Mutating a minibinder against the ATP-cone domain of NrdR

A tyrosine stands out on this site, set in a helix between a phenylalanine-bearing helical surface and a partly hydrophobic C-terminal tail, with basic side chains nearby. The target is the ATP-cone domain of the transcriptional repressor NrdR from Ehrlichia canis, and the binder is a 68-residue miniprotein. Every structure and binding effect here is computed, not measured.

Target sequence: FMVIKKNGETEPFNKQKLLSSILIATKKRPVSHEGINVMVNNIFYELEGKKENAVPTDVIGKMVMDNLFKLDKVAYVRFASVYMNFKNIND

Starting binder sequence: QDAHDMNRAELREVFRLGRAIGRRLLRAIRSGETTLQNQDEFLSPREVEILALFFQASRLAREAAANQ

Backbone model:
Amino acid sequence: FMVIKKNGETEPFNKQKLLSSILIATKKRPVSHEGINVMVNNIFYELEGKKENAVPTDVIGKMVMDNLFKLDKVAYVRFASVYMNFKNIND
Amino acid sequence: QDAHDMNRAELREVFRLGRAIGRRLLRAIRSGETTLQNQDEFLSPREVEILALFFQASRLAREAAANQ
């Protein structure tokens, strides 16, 4: 399936790109690589099961944030800050 | 704790404290005092928890507004 970026452009879903993003957020955190792989696979299977040809990147980002919030709050803050571009903090 | 379970008073405090913590972190990142990757050395575990709740609550509020 395809991913719809915020600028309207589409690209094929890239599991490795998603994995890399999560690995960056969880660097030096007590989170196993196996646990991260399970998370990425679960996200992939859920999206694939919807049978949709294209998925907005915001949907994927929300799924990652929901998983990280439960897994590690430090990793969550790292990911959410970047993903939301610090908008909730700026005046 | 989860933002879904908070009442109005709790949410107000999370927004107040979380915004203050977030501004302090952002200022420190801009000045080179810390980095986003090192936030857990700059913020206490409690402050990280409050900031995480702030981000979650902010996202849920934005989603609710979009649904009207």

That tyrosine is the target's Tyr76. The binder's second helix lies across it, its connecting loop runs by target Val74 and Arg78, and its first helix faces the tail. All mutations are in the binder, each made on the running best, which is initially the starting design.

Mutant 1. Relative to the running best, Gly22Val makes the predicted interaction much weaker. The first-helix glycine grazes target Ile89, while valine finds no lasting partner. The binder's loop also loosens: Leu36 leaves target Arg78 and Ser81, and Gln37 loses its hydrogen bond to the backbone of target Ile24. A β-branched side chain may sit badly here and shift the helix.

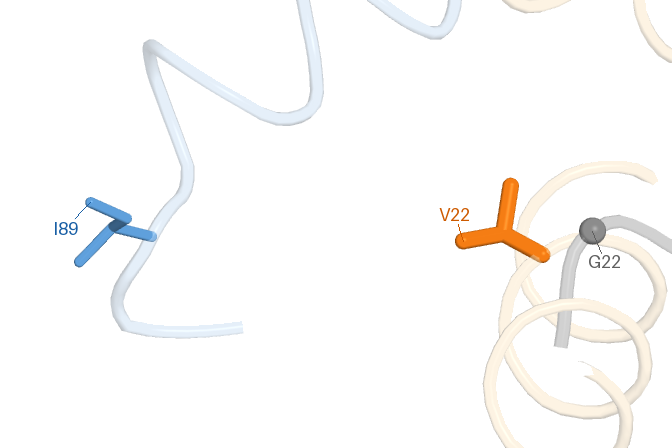
Gly22Val near target Ile89, with the old side chain gray, the new one orange and target residues blue. The close-ups each come from a single predicted structure, whose polar contacts are dashed; some don't hold up in repeat predictions, and the text doesn't count them.

Mutant 2. With Arg19Val, modelled binding appears diminished. This first-helix arginine only brushes target Asn88 and Ile89, and valine holds no contact. Elsewhere the binder gains contacts with target Lys87 and Ile89 and loses one between its Glu49 and target Lys73. These changes do not explain the drop, though valine's low helix propensity might.

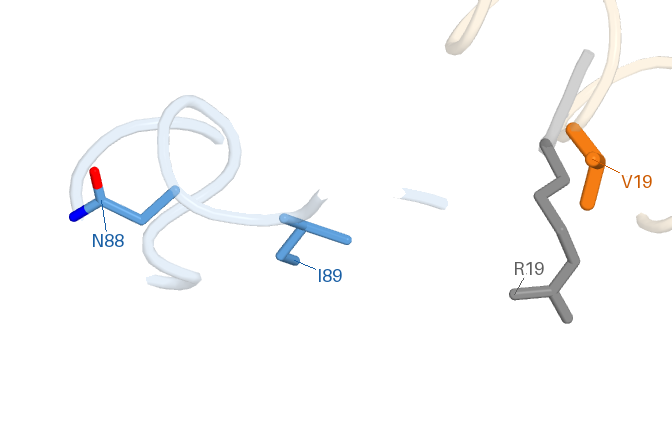
Arg19Val with target Asn88 and Ile89.

Mutant 3. For predicted binding, Val48Ala is strongly detrimental. The second-helix valine rests against target Lys73 and Val74, and with alanine no reliable bound arrangement emerges. The two missing methyl groups probably fill a hydrophobic space that helps seat the helix.

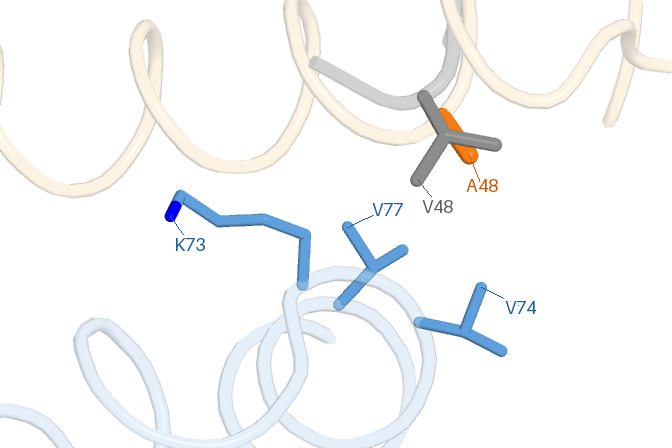
Val48Ala, overlaid on the earlier design's pose, with target Lys73, Val74 and Val77.

Mutant 4. Gln1Phe + Ile29Gln sends predicted binding sharply downward. Terminal Gln1 only skims target Phe69, and first-helix Ile29 only skims target Phe86, yet the mutant cannot be placed with confidence. Such faint contacts explain little. A polar residue at 29 might disturb the binder's own packing, but the mutations are not separated.

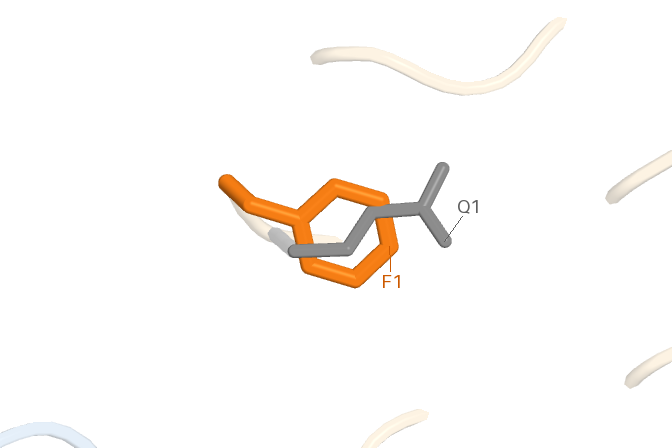
Gln1Phe, with no target residue close enough to be drawn.

Mutant 5. The binder with Arg23Gly + Glu63Asp roughly matches the running best in predicted binding. In the first helix, glycine gives up the arginine's contact with target Ile89. In the second, aspartate keeps the salt bridge to target Lys62 but loses glutamate's packing against it. Both lost contacts seem dispensable, unless the effects cancel. The pair is not carried forward.

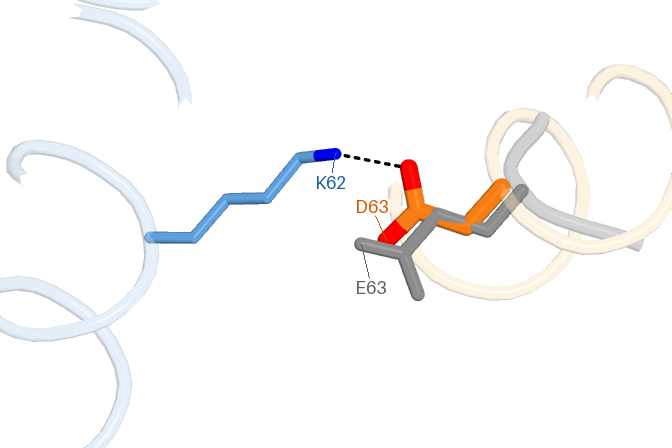
Glu63Asp with target Lys62.

Mutant 6. I read Phe55Ile as a loss for predicted binding. From the second helix, the ring spans target Tyr76, Ala80, Ser81, Met84, Asn88 and Ile89. Isoleucine reaches only Tyr76, Ala80 and Met84. New hydrogen bonds from binder Gln56 to target Asp66 and Tyr76 do not compensate, which suggests that this broad hollow needs a large, flat side chain.

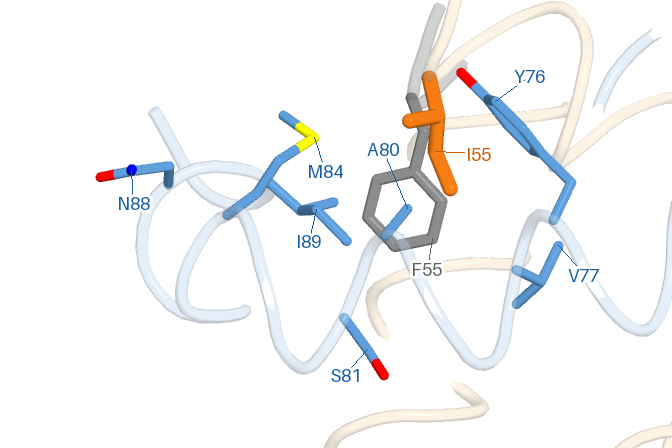
Phe55Ile among target Tyr76, Val77, Ala80, Ser81, Met84, Asn88 and Ile89.

Mutant 7. Against the running best, Ala52Tyr + Leu53Ala makes the computed interaction far weaker. In the second helix, Ala52 nestles among target Phe69, Lys73 and Tyr76, and Leu53 covers Phe69. The mutant yields no trustworthy complex. Tyrosine may overfill a tight spot, alanine may uncover Phe69, or both.

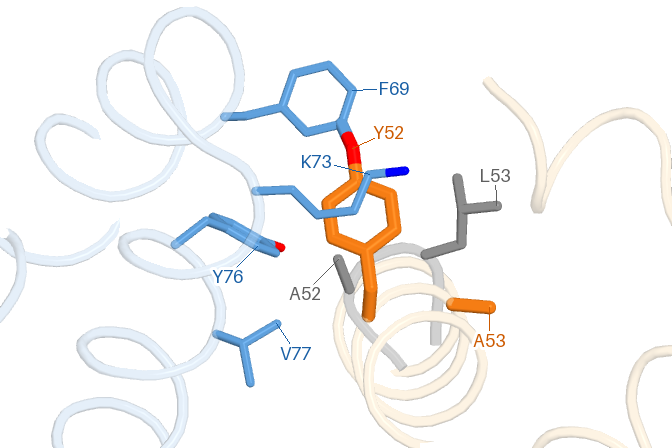
Ala52Tyr + Leu53Ala with target Phe69, Lys73, Tyr76 and Val77.

Mutant 8. In the presence of Leu36Ile + Gln39Met, predicted binding appears enhanced. Both loop positions keep their partners: target Arg78, Ser81 and Phe86 for residue 36, and target Val74 and Val77 for residue 39. Methionine plausibly suits the valines better than a polar amide does, although neither mutation can be credited alone. Binder Glu49 leaves target Lys73, so that contact seems unnecessary. This mutant becomes the running best.

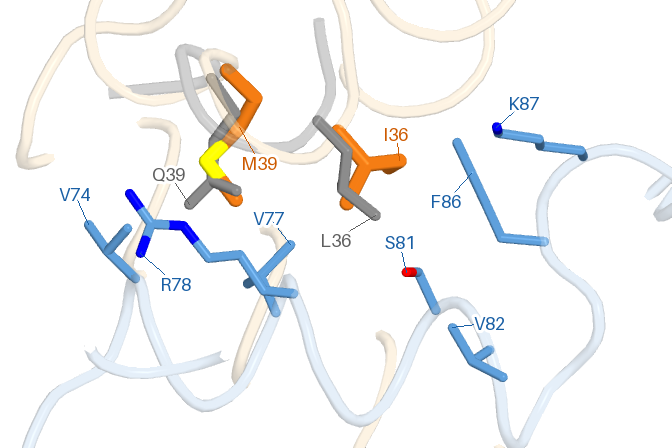
Leu36Ile + Gln39Met with target Val74, Val77, Arg78, Ser81, Val82, Phe86 and Lys87.

Mutant 9. Arg59Leu is beneficial for modelled binding. The second-helix arginine lies against target Met65 and Tyr83 and forms a salt bridge with target Asp66. Leucine gives up the bridge, keeps the packing and adds target Met84. Binder Arg30 also gains a hydrogen bond to the backbone of target Ile89. Covering this nonpolar patch appears to be worth more than the ion pair, and the mutation joins the running best.

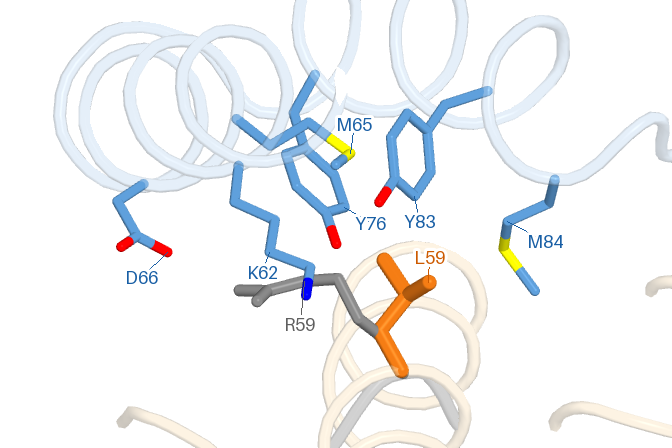
Arg59Leu with target Lys62, Met65, Asp66, Tyr76, Tyr83 and Met84.

Mutant 10. For Gly22Lys, predicted binding moves in no clear direction. Glycine now just grazes target Phe86, whereas lysine lies along Phe86 and Ile89 and hydrogen-bonds to the Ile89 backbone. In exchange, binder Arg23 loses packing with target Asp91, and binder Leu26 and Arg30 lose target Lys87. Since a long, flexible residue fits, valine's earlier cost probably reflects shape more than size, though the background differs. Glycine stays.

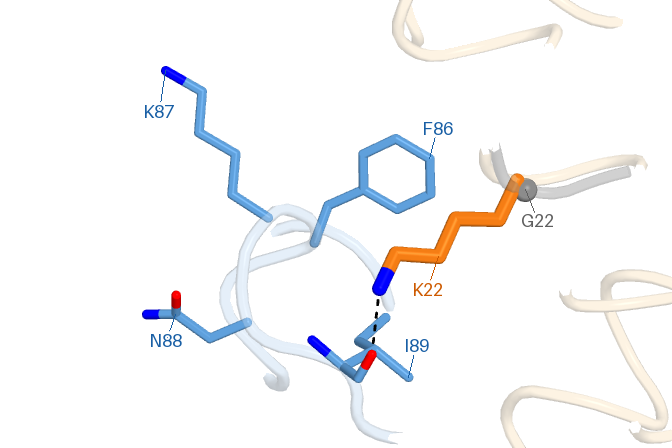
Gly22Lys with target Phe86, Lys87, Asn88 and Ile89.

Mutant 11. The binder with Arg23Leu is predicted to bind about as well as the running best. Arginine lies against the target's terminal Asp91 and hydrogen-bonds to its backbone, while leucine hardly reaches it. A chain end is likely too mobile to offer much grip, consistent with glycine's tolerance here in mutant 5. Arginine is retained.

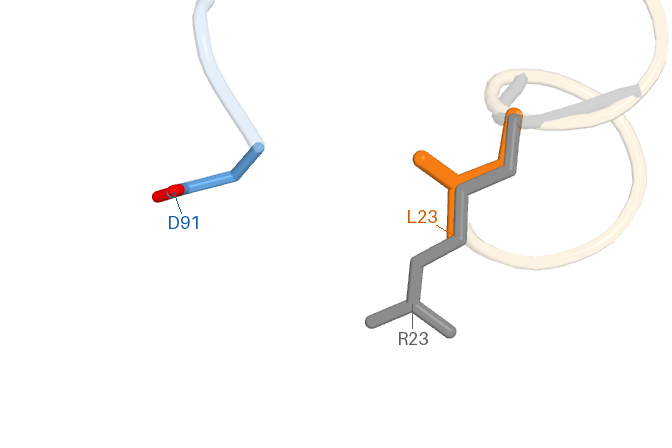
Arg23Leu with target Asp91.

Mutant 12. As I see it, Gln37Asn + Gln56Thr is a heavy loss for computed binding. In the loop, the shorter asparagine keeps a backbone hydrogen bond to target Arg78 but loses its packing there and its bond to the backbone of target Ile24. In the second helix, threonine adds a hydrogen bond to target Tyr76 but leaves Phe69. Binder Ile36 also slips from target Arg78 and Phe86. Glutamine's reach may matter at either position.

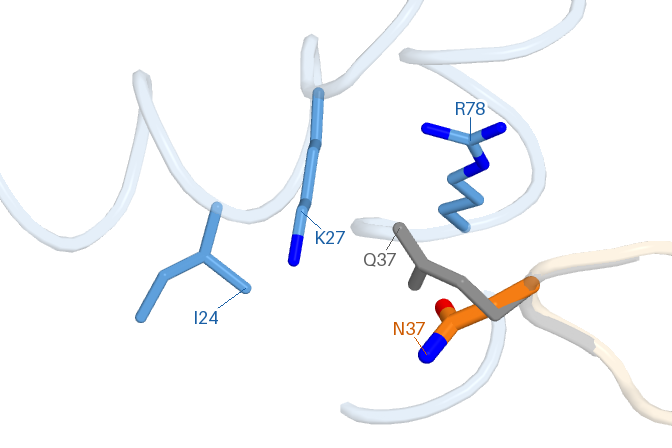
Gln37Asn with target Ile24, Lys27 and Arg78.

Mutant 13. Compared with the running best, Asp40Glu + Val48Trp greatly weakens the predicted interaction. Loop residue Asp40 pairs with target Arg29 and Arg78, but glutamate keeps only the Arg78 bridge. Tryptophan trades target Lys73 for Val77 while keeping Val74, and the binder's first helix sheds contacts with target Phe86, Lys87 and Asp91. The bulky ring may lever the binder out of place, though the lost bridge could also be responsible.

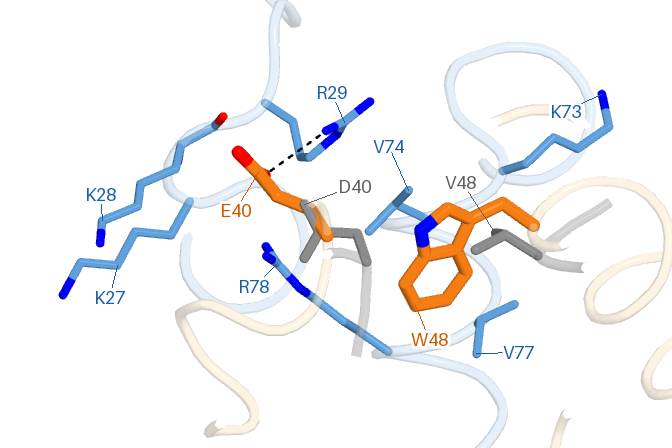
Asp40Glu + Val48Trp with target Lys27, Lys28, Arg29, Lys73, Val74, Val77 and Arg78.

Mutant 14. With Met39Val, modelled binding appears essentially unaffected. Valine keeps target Val77 but no longer reaches Val74. Binder Ile36 loses target Arg78 and Phe86, binder Phe55 loses target Ala80, and binder Ile29 gains target Lys87. The contacts would suggest a cost, but a smaller hydrophobic residue seems sufficient at this loop position. Methionine stays.

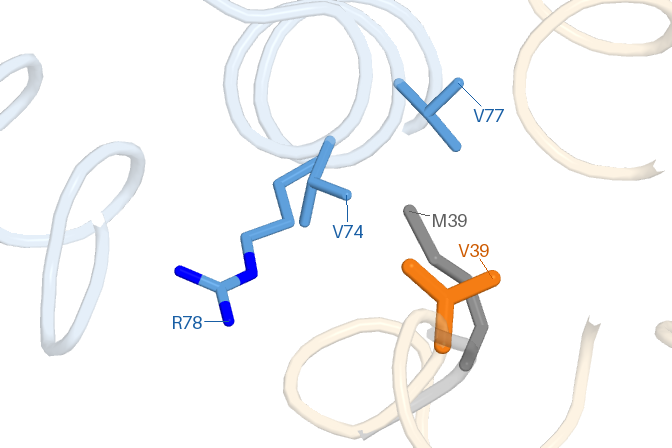
Met39Val with target Val74, Val77 and Arg78.

Mutant 15. For predicted binding, Arg30Lys is neutral. The first-helix arginine hydrogen-bonds to the backbone of target Lys87 and Ile89, while lysine only brushes Lys87. These bonds to the tail apparently add little, perhaps because water competes for them. The running best is unchanged.

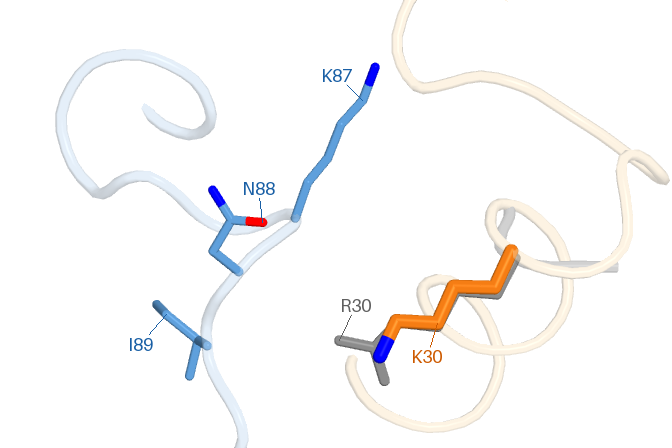
Arg30Lys with target Lys87, Asn88 and Ile89.

Mutant 16. Under Met39Glu + Gln56Arg, the predicted direction of binding is steeply downward. Glutamate abandons target Val74 and Val77 for a salt bridge with Arg78. Arginine keeps target Phe69 and adds packing with Tyr76 and a bridge to Asp66. Meanwhile binder Gln37 loses its bond to target Ile24 and its packing with Arg78, and binder Ile36 leaves target Phe86. I suspect that a charge at 39 pulls the loop askew, but Gln56Arg may share the blame.

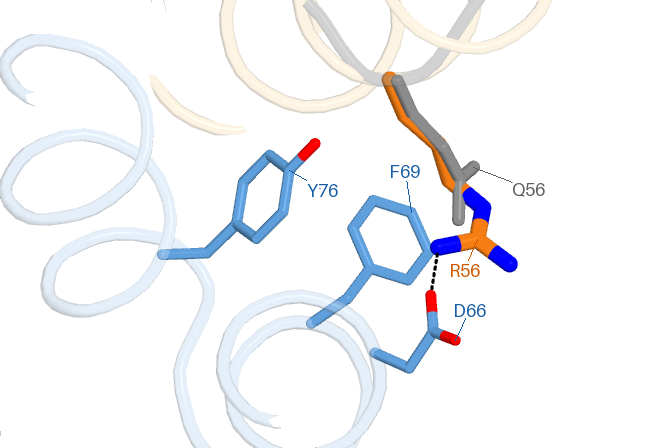
Gln56Arg with target Asp66, Phe69 and Tyr76.

Mutant 17. The binder with Val48Ala + Leu53Glu is predicted to underperform the running best by a wide margin. Alanine loses target Lys73 and only skims Val74 and Val77, while glutamate scarcely meets target Phe69. Contacts with the target's tail thin out too. Val48Ala alone was very costly in mutant 3, so it could account for this result, leaving the effect of Leu53Glu uncertain. The pair is discarded.

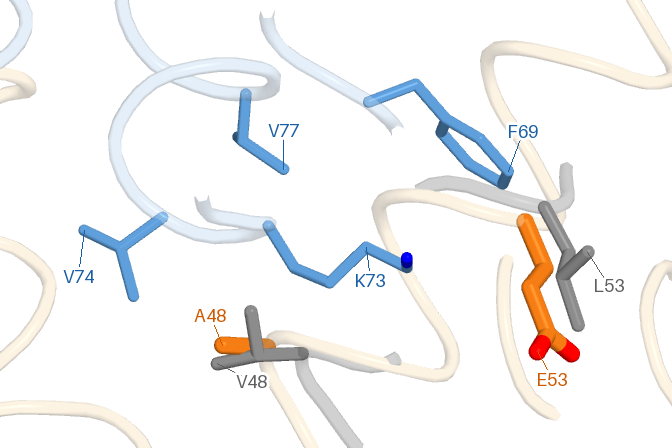
Val48Ala + Leu53Glu with target Phe69, Lys73, Val74 and Val77.

The best design overall is mutant 9, which carries Leu36Ile + Gln39Met + Arg59Leu. Its interface is modelled with confidence, and it is predicted to bind better than the starting design.

Final binder sequence: QDAHDMNRAELREVFRLGRAIGRRLLRAIRSGETTIQNMDEFLSPREVEILALFFQASLLAREAAANQ

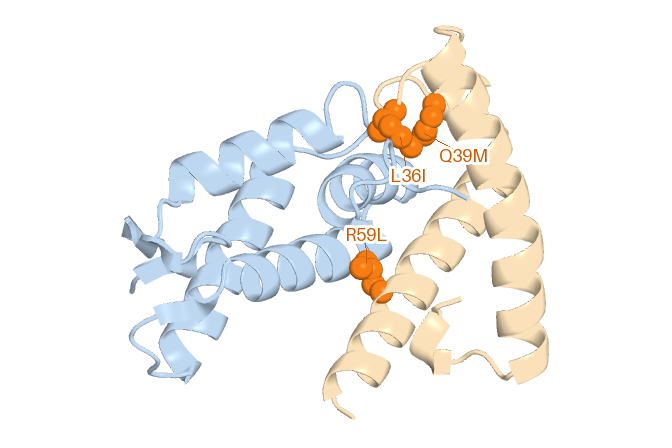
The final complex, with the target pale blue, the binder pale orange and the side chains that differ from the start shown as orange spheres.

For this target, the predictions favor a well-fitted hydrophobic face on the binder's second helix. They favor valine at 48 against target Lys73 and Val74, phenylalanine at 55 between target Tyr76 and Phe86, and leucine at 59 against target Met65, Tyr83 and Met84. Binder Ala52, Leu53 and Gln56 around target Phe69 also look worth keeping, although they are changed only in pairs of mutations.

In the binder's loop, the predictions favor isoleucine at 36 together with methionine or valine at 39. With less certainty, they favor Gln37 reaching the backbone of target Ile24 and Asp40 pairing with target Arg29 and Arg78. Binder positions 23 and 30, which face the target's tail, are more forgiving, and 63 accepts either acid. The changes to avoid are valine at binder positions 19 or 22, a smaller side chain at 48 or 55, and probably bulk at 48 or 52 or a charge at 39. Added salt bridges and hydrogen bonds are not predicted to make up for lost hydrophobic fit.